The chemical problem here was a surface that asks for two things at once. On one side of the site, the target offered a greasy patch built from strand residues L41, I43 and V79, with L81 beside them. Around that patch sat charges of both signs, D57 and E59 on one flank and K49, R51 and K77 on another, along with two histidines and a loop whose backbone could take part in hydrogen bonds. A binder had to bury the oily part without leaving the polar part unanswered. The target was a ParB/Sulfiredoxin domain-containing protein from Actinomycetes, and the binder was a helical miniprotein of 88 residues. Every structure and every binding outcome described here was computed, and none was measured at the bench.

The target chain, as modelled: MHYKAKDILRAAGLALLPADDIHVAKDLAQIRAGNPLSPCLMIRGNARKGREAPIADGEHRVCASHYTDENTDIPVKIVKL
The starting binder: DRAYVLSLKPRSPEVAEVAQQILVAYEIFAAVLRSKSPRSARKVQPVFTDAIDEFREELARSRGDRQLRAVLLLAIRIVRELRDALAQ

Co-folded model of the target and the binder:
Amino acid sequence: MHYKAKDILRAAGLALLPADDIHVAKDLAQIRAGNPLSPCLMIRGNARKGREAPIADGEHRVCASHYTDENTDIPVKIVKL
Amino acid sequence: DRAYVLSLKPRSPEVAEVAQQILVAYEIFAAVLRSKSPRSARKVQPVFTDAIDEFREELARSRGDRQLRAVLLLAIRIVRELRDALAQ
């Protein structure tokens, strides 16, 4: 449903992309303009195989949100394959 | 192939689950393309590989269930094709 930006990055095992990444910067401008975030799509991890929960779509939005507030609530859809 | 999966009439919950997994694989593939993220494309590939392996194990156990075997073979082919497309 909604998760904090820092928790999403931790669950996905992702390092924060630079703020000047072209896609991160674009998403940051959208956030600052007051536009709502599209839901991220994450895939359920597999602890048995040591696989973290990858972000299929929304990596740049999560990074951009983290730069504004690491505790930003982000809409997330989780799927299992 | 996606249209075929949507029209399938599953005779068992196992077939329904595999059909749903094929649809989820398409959803993930489309999401990765929209993301324009090479990192997402790389991180999703092992998910597809693991799914293919699980389908193959299930196929090995699926004696005598013609529909289940057919949908498992289809799932393996589709997910492999989607994974390979992400790797390009």
């Amino acid at each position: 449903m909604h998760y904090k930006a820092k928790d999403i990055l931790r669950a996905a095992g992702l390092a924060l992309l630079p703020a000047d990444d072209i896609h991160v910067a674009k998403d940051l401008a959208q956030i600052r303009a007051g536009n709502p975030l599209s839901p991220c799509l994450m895939i359920r991890g597999n602890a048995r195989k040591g696989r973290e929960a990858p972000i299929a779509d929304g990596e740049h939005r999560v990074c951009a949100s983290h730069y504004t507030d690491e505790n930003t609530d982000i809409p997330v859809k989780i799927v299992k394959l | 192939d996606r249209a075929y999966v949507l029209s399938l009439k599953p005779r068992s919950p196992e077939v329904a689950e595999v059909a749903q997994q094929i649809l989820v694989a398409y959803e993930i593939f489309a999401a990765v393309l929209r993301s324009k993220s090479p990192r997402s494309a790389r991180k999703v590939q092992p998910v597809f590989t693991d799914a293919i392996d699980e389908f193959r194990e299930e196929l090995a156990r699926s004696r005598g269930d013609r529909q289940l075997r057919a949908v498992l073979l289809l799932a393996i082919r589709i997910v492999r094709e989607l994974r390979d497309a992400l790797a390009q």

In that starting design, binder helices 2 and 3 did most of the work. I28, on helix 2, sat against target I43, V79 and L81, while R39, on helix 3, paired with target E59. This was the first incumbent, and each variant changed one residue of whichever design was the incumbent at the time.

The first substitution was K43->Q, on helix 3. The lysine had only loose contact with the target's A12, G13, L14, E52 and P54. The binder with K43->Q was a stronger predicted hit than the incumbent, so it took over that role. In the model, Q43 hydrogen-bonded to the backbone of target A12 and rested against P54. Some contacts elsewhere were lost, including the one between binder S40 and target E59. A neutral, polar side chain probably suited this stretch of loop better than a charged one with no firm partner.

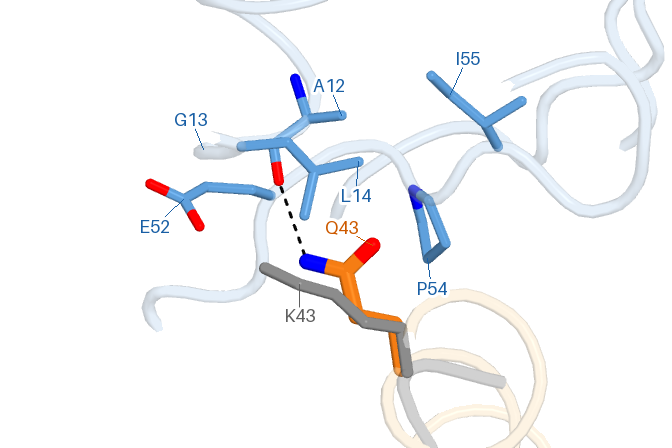
Close-up of K43->Q, with the old side chain in gray, the new one in orange, and target residues A12, G13, L14, E52, P54 and I55 in blue. Here and below, any dashes link polar atoms that lie close in one sampled model; a bond that most other predictions lack is treated as absent in the text.

Next came R39->V, also on helix 3. R39 was a busy residue: it lay against target L14, L17 and E59, formed a salt bridge with E59, and hydrogen-bonded to the backbone of A15. In the presence of R39->V, predicted binding to the target appeared diminished, and the incumbent stayed in place. V39 kept only faint contact with L14 and E59. Binder A31 and V44 picked up contacts with L41 and A56, but these evidently did not make up the difference. The likely reason is that valine, short and uncharged, could not answer the acid at E59.

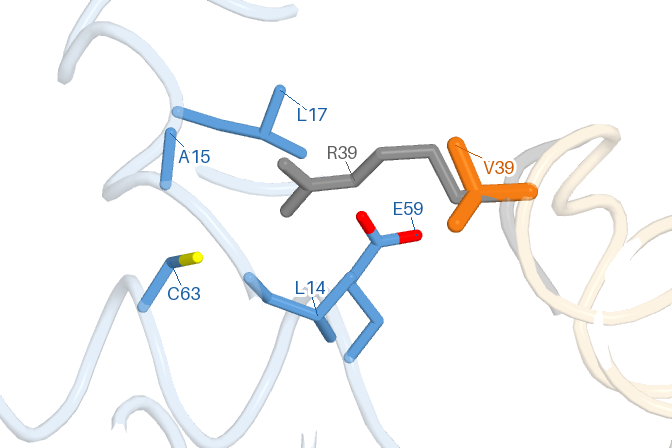
Close-up of R39->V, with target residues L14, A15, L17, E59 and C63.

The third variant moved to the greasy patch with I28->G, on helix 2. I28 had been nestled against target I43, V79 and L81. Judged against the incumbent, I28->G conferred far weaker predicted binding, and it was dropped. G28 had only marginal contact with L41, I43 and A56. Binder V47 also lost its contacts with I43 and R51, although V44 and S35 gained some of their own. Glycine has no side chain to bury, so the patch was probably left underfilled.

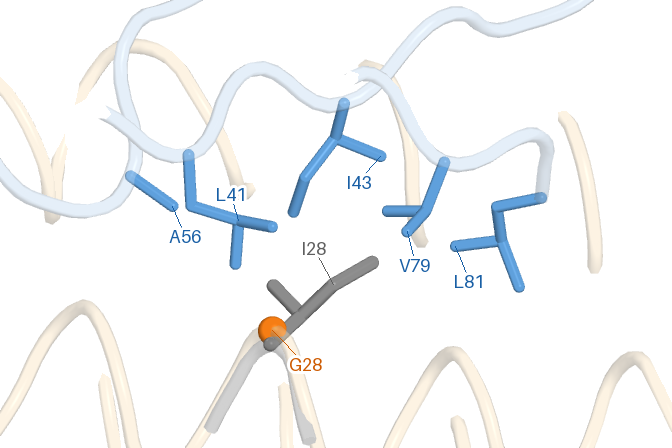
Close-up of I28->G, with target residues L41, I43, A56, V79 and L81.

S37->L followed, in the loop between helices 2 and 3, where the serine hydrogen-bonded to target E59. The binder with S37->L was a much weaker predicted hit than the incumbent, which therefore stood. L37 now lay against E59 and H60, but the hydrogen bond was gone. Nearby, binder K36 lost H23, R39 no longer lay against E59, and S40 came away from A56. An oily side chain was probably a poor companion for a charged glutamate.

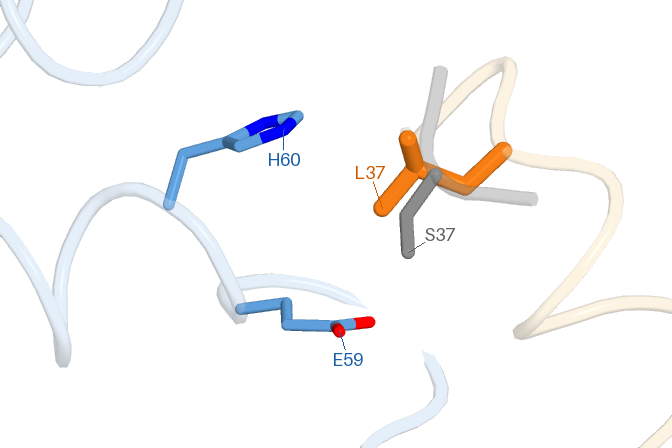
Close-up of S37->L, with target residues E59 and H60.

Then the very first residue changed, D1->P, in the loop that opens the binder chain. D1 had no lasting contact with the target. In the presence of D1->P, predicted binding appeared enhanced, and the variant became the new incumbent, now carrying both K43->Q and D1->P. P1 touched nothing on the target either. The contacts do not explain this gain, and it would be unwise to read an interface lesson into it.

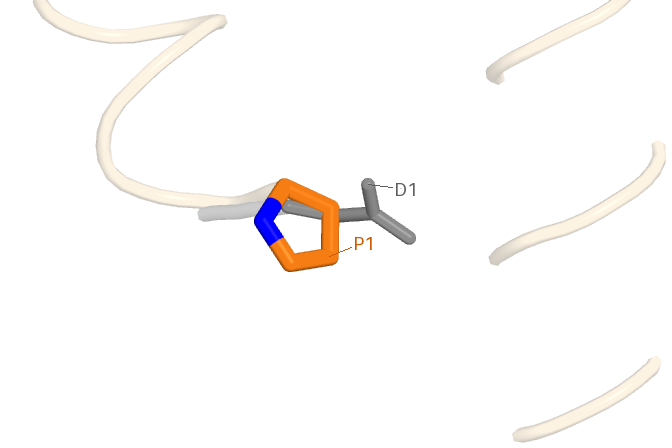
Close-up of D1->P, with no target residue near enough to be drawn.

K36->D was back in the loop between helices 2 and 3, where the lysine rested against target H23. Judged against the incumbent, K36->D conferred no real change in predicted binding, so it was not carried forward. D36 still lay against H23 and added a hydrogen bond to it. Reversing the charge was apparently tolerated, perhaps because histidine can accommodate either kind of polar neighbour.

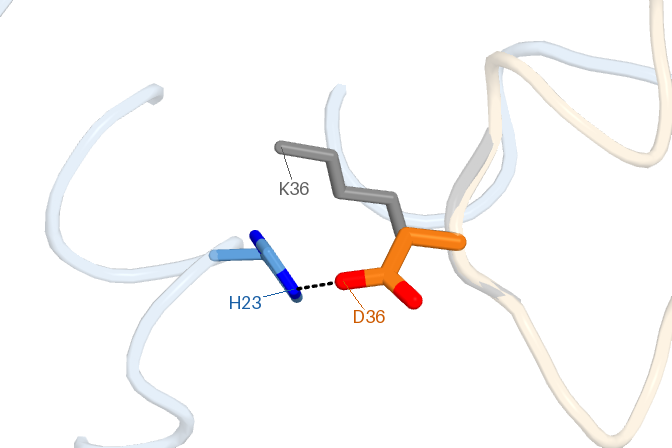
Close-up of K36->D, with target residue H23.

Q21->F came next, toward the start of helix 2. Q21 only brushed target L81, at the edge of the greasy patch. The binder with Q21->F was a far weaker predicted hit than the incumbent, and it went no further. This was despite F21 settling firmly against L81. Elsewhere, A31 lost A56, V47 lost I43, and the salt bridge between binder R34 and target D57 disappeared, while V44 gained I43. The bulky ring may have bought its one contact at its neighbours' expense.

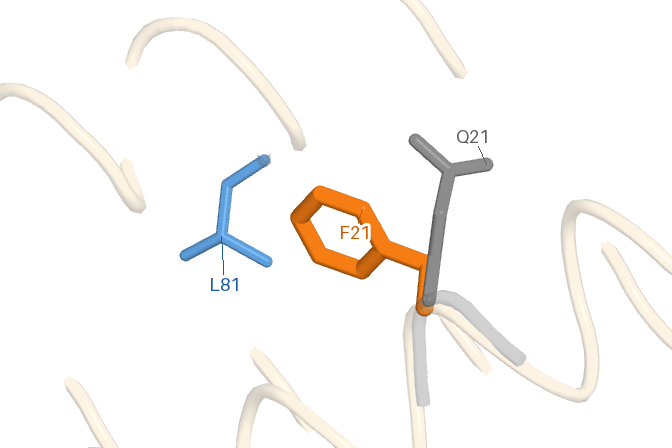
Close-up of Q21->F, with target residue L81.

S35->R sat at the far end of helix 2. There the serine lay against target D57, and its backbone hydrogen-bonded to H60. In the presence of S35->R, predicted binding appeared badly diminished, and the incumbent held. R35 turned up in a salt bridge with the target's D27, but also close to the target's R61, which carries the same charge. Both of the serine's former contacts were gone, and K36 no longer reached H23. A large, charged side chain probably fitted poorly where a small one had sat, with R61 adding some repulsion.

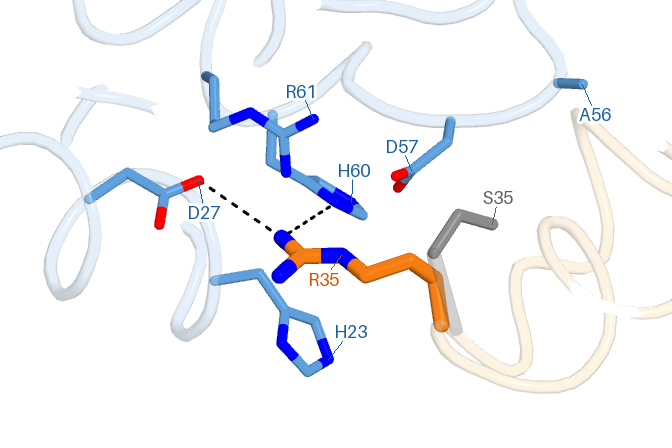
Close-up of S35->R, with target residues H23, D27, A56, D57, H60 and R61.

Position 28 returned with I28->M, which exchanged one oily side chain for another. The isoleucine was still against target I43, V79 and L81. Judged against the incumbent, I28->M conferred diminished predicted binding, though the drop was smaller than with glycine, and it was set aside. M28 touched the same three residues, and binder Q21 and V44 even gained contacts. So the contact pattern does not account for the loss. At most, one might infer that the patch was sensitive to side-chain shape as well as oiliness.

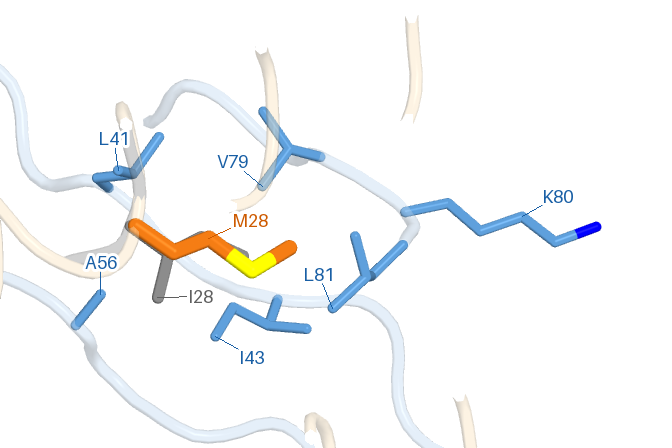
Close-up of I28->M, with target residues L41, I43, A56, V79, K80 and L81.

S40->Y was on helix 3, where the serine hydrogen-bonded to the backbone of target I55 and lay against A56. The binder with S40->Y was a far weaker predicted hit than the incumbent, which stayed put. The model gave no trustworthy placement for Y40, so its new contacts cannot be described. Tyrosine is much larger than serine, and a lack of room is a reasonable guess, but no more than that.

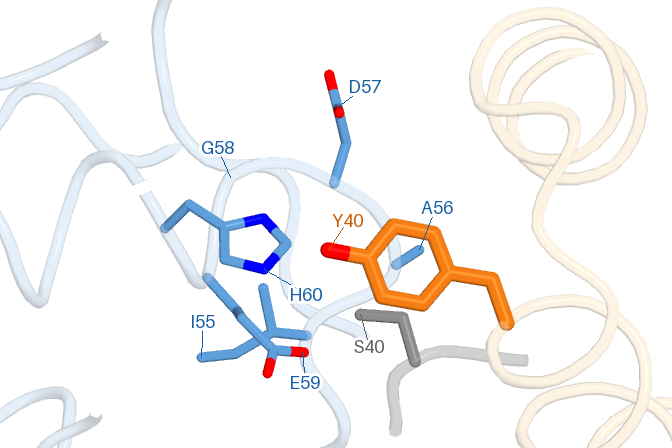
Close-up of S40->Y, with target residues I55, A56, D57, G58, E59 and H60.

E27->S took away a charge on helix 2, where the glutamate had formed a salt bridge with target K77. In the presence of E27->S, predicted binding appeared essentially unaffected, and the incumbent was kept. S27 had no lasting contact of its own. The contacts between A31 and A56 and between R34 and D57 also went, while V47 gained P54. The salt bridge to K77 was probably worth little overall, as exposed charge pairs often are.

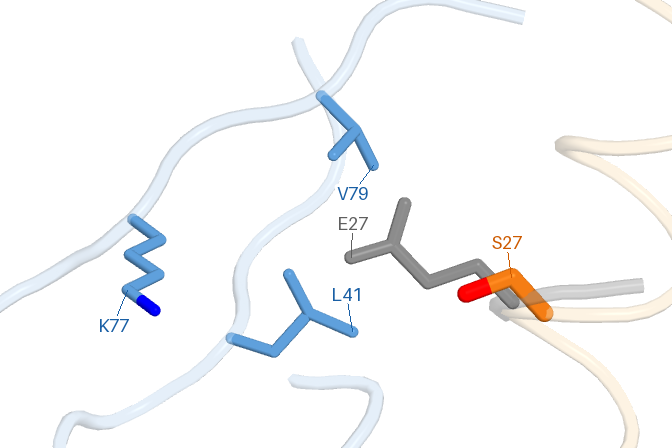
Close-up of E27->S, with target residues L41, K77 and V79.

F48->M changed an aromatic residue on helix 3 that had rested against target L81. Judged against the incumbent, F48->M conferred no clear change in predicted binding, so F48 remained. M48 made only slight contact with L81, and V24 and V47 each lost a contact as well. An aromatic ring was apparently not essential here, since another oily side chain did about as well.

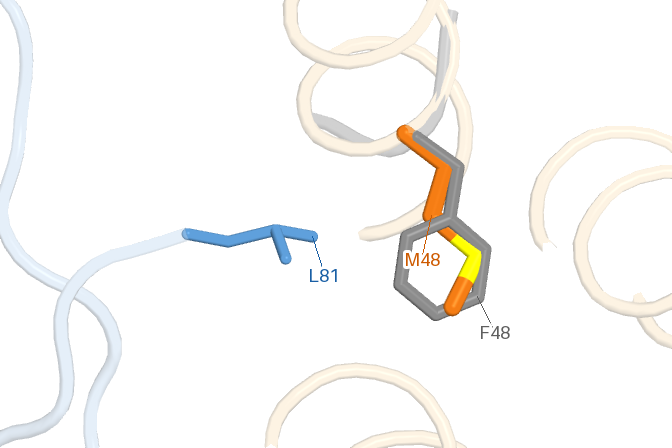
Close-up of F48->M, with target residue L81.

R34->L was on helix 2, where the arginine formed a salt bridge with target D57. The binder with R34->L was a hit comparable to the incumbent by prediction, and the arginine was retained. L34 found no lasting contact, so the salt bridge was lost with nothing in its place. That suggests the charge pair contributed little.

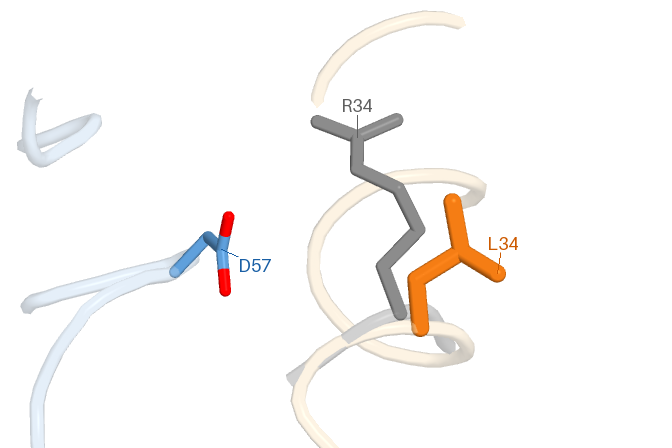
Close-up of R34->L, with target residue D57.

Position 28 came round once more, this time with I28->W, the largest side chain placed there. The isoleucine still had I43, V79 and L81 of the target to itself. In the presence of I28->W, predicted binding appeared strongly diminished, and the isoleucine stayed. W28 covered those three residues and K80 too. Yet V24 lost V79, E27 lost its salt bridge with K77, and A31 lost A56. The extra bulk probably crowded out neighbouring contacts.

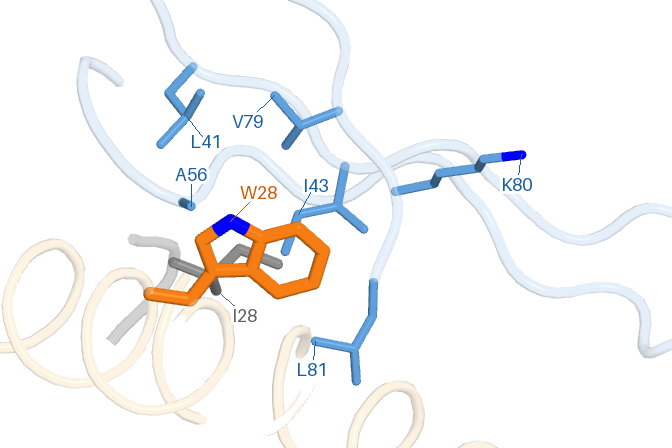
Close-up of I28->W, with target residues L41, I43, A56, V79, K80 and L81.

R34->K gave a gentler test of the pairing with target D57, exchanging one positive charge for another. Judged against the incumbent, R34->K conferred no discernible change in predicted binding, and it was not adopted. K34 kept the salt bridge. That fits with like charges being interchangeable, though leucine had already fared about as well without any charge.

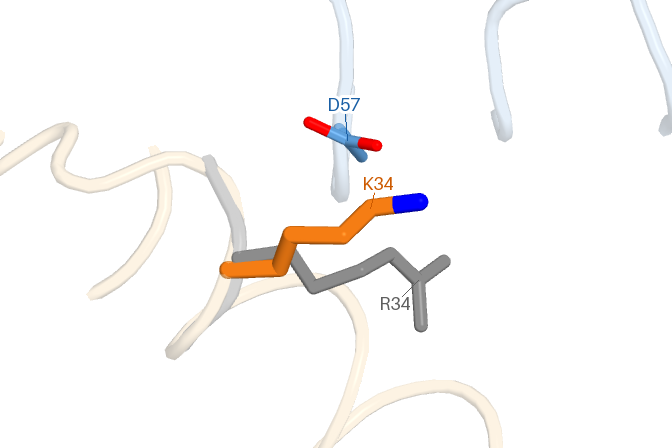
Close-up of R34->K, with target residue D57.

V24->Q put a polar side chain on helix 2, where the valine lay against target V79 and L81. The binder with V24->Q was a predicted hit on a par with the incumbent, which did not change. Q24 still rested against both residues. Around it, V44 and V47 gained contacts, while A31 lost A56 and R34 lost D57. The glutamine was probably long enough to cover the patch despite its polar end.

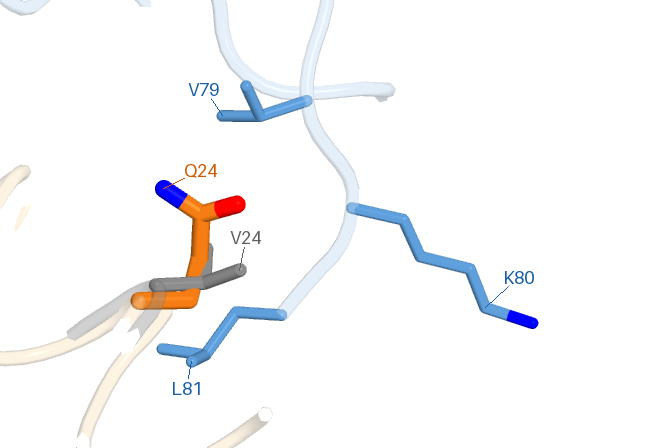
Close-up of V24->Q, with target residues V79, K80 and L81.

V24->T was a closer match in size, again starting from a valine against V79 and L81. In the presence of V24->T, predicted binding appeared unaffected, and the valine was kept. T24 touched the same two residues. Threonine is nearly valine's size, so it could plausibly fill the same space.

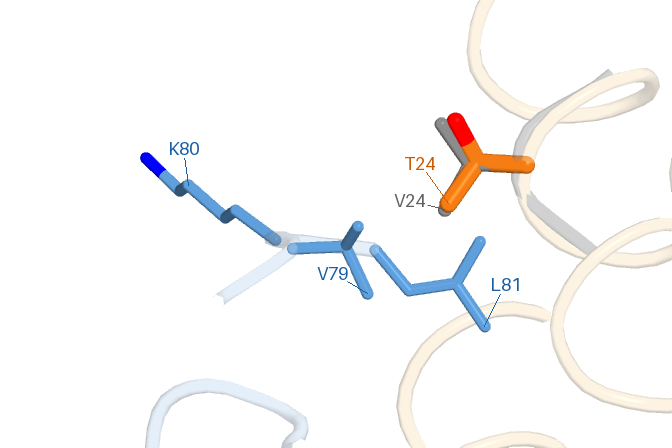
Close-up of V24->T, with target residues V79, K80 and L81.

R66->P lay on helix 4, where the arginine made no lasting contact with the target. Judged against the incumbent, R66->P conferred no appreciable change in predicted binding, and the incumbent stood. P66 made no contact either, which is consistent with a position away from the interface.

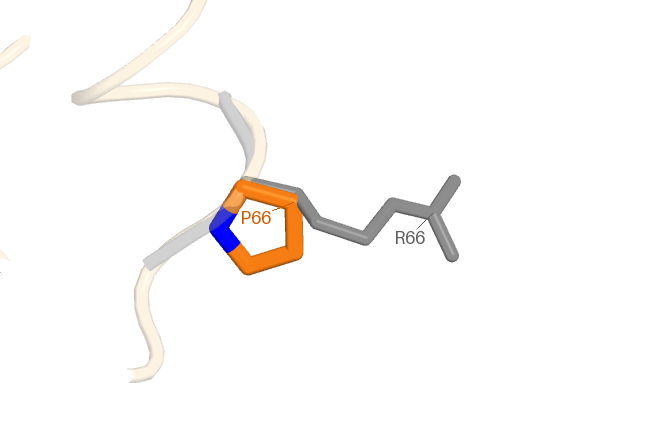
Close-up of R66->P, with no target residue near enough to be drawn.

That left the design with K43->Q and D1->P as the overall best, predicted to bind far better than the starting binder. Its modelled interface was a confident one, with I28 still in the greasy patch, R39 still paired with E59, and Q43 bonded to the backbone of A12.

The best design: PRAYVLSLKPRSPEVAEVAQQILVAYEIFAAVLRSKSPRSARQVQPVFTDAIDEFREELARSRGDRQLRAVLLLAIRIVRELRDALAQ

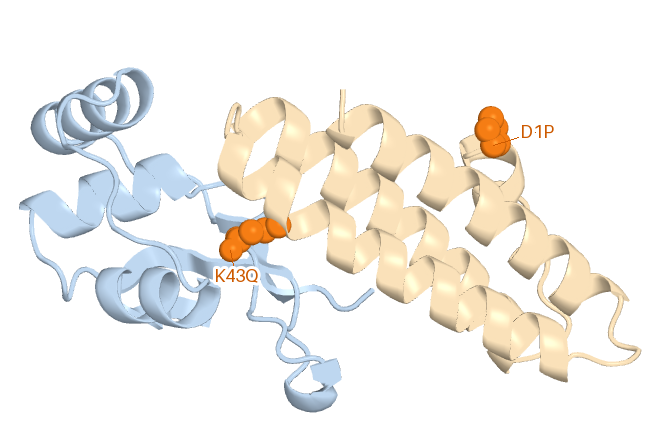
The whole final complex, with the target in pale blue, the binder in pale orange, and the side chains that differ from the start, P1 and Q43, as orange spheres.

So what did this target want from a binder? The predictions favored a medium-sized, branched, oily side chain at position 28, against I43, V79 and L81. Glycine, methionine and tryptophan all lost ground there, and the last of these showed that more contact was not automatically better. Beside it, position 24 was forgiving: valine, threonine and glutamine came out about level. At position 48, methionine matched phenylalanine.

On the polar side, the predictions favored keeping R39, which reached E59, L14, L17 and the backbone of A15, although valine was the only alternative tried. They favored small, polar serines at 35, 37 and 40, where a large charged, an oily and a large aromatic residue respectively were each predicted to cost a great deal. At 43, a neutral side chain able to hydrogen-bond was preferred to lysine. The salt bridges from E27 and R34 looked dispensable, and position 36 accepted either charge.

The things to avoid were bulk at the edge of the patch, as with phenylalanine at 21, and the assumption that any new contact is a gain. The benefit of proline at position 1 remained unexplained. Several contacts, such as D50 with K49 and R51, were never tested, so their worth stayed an open question.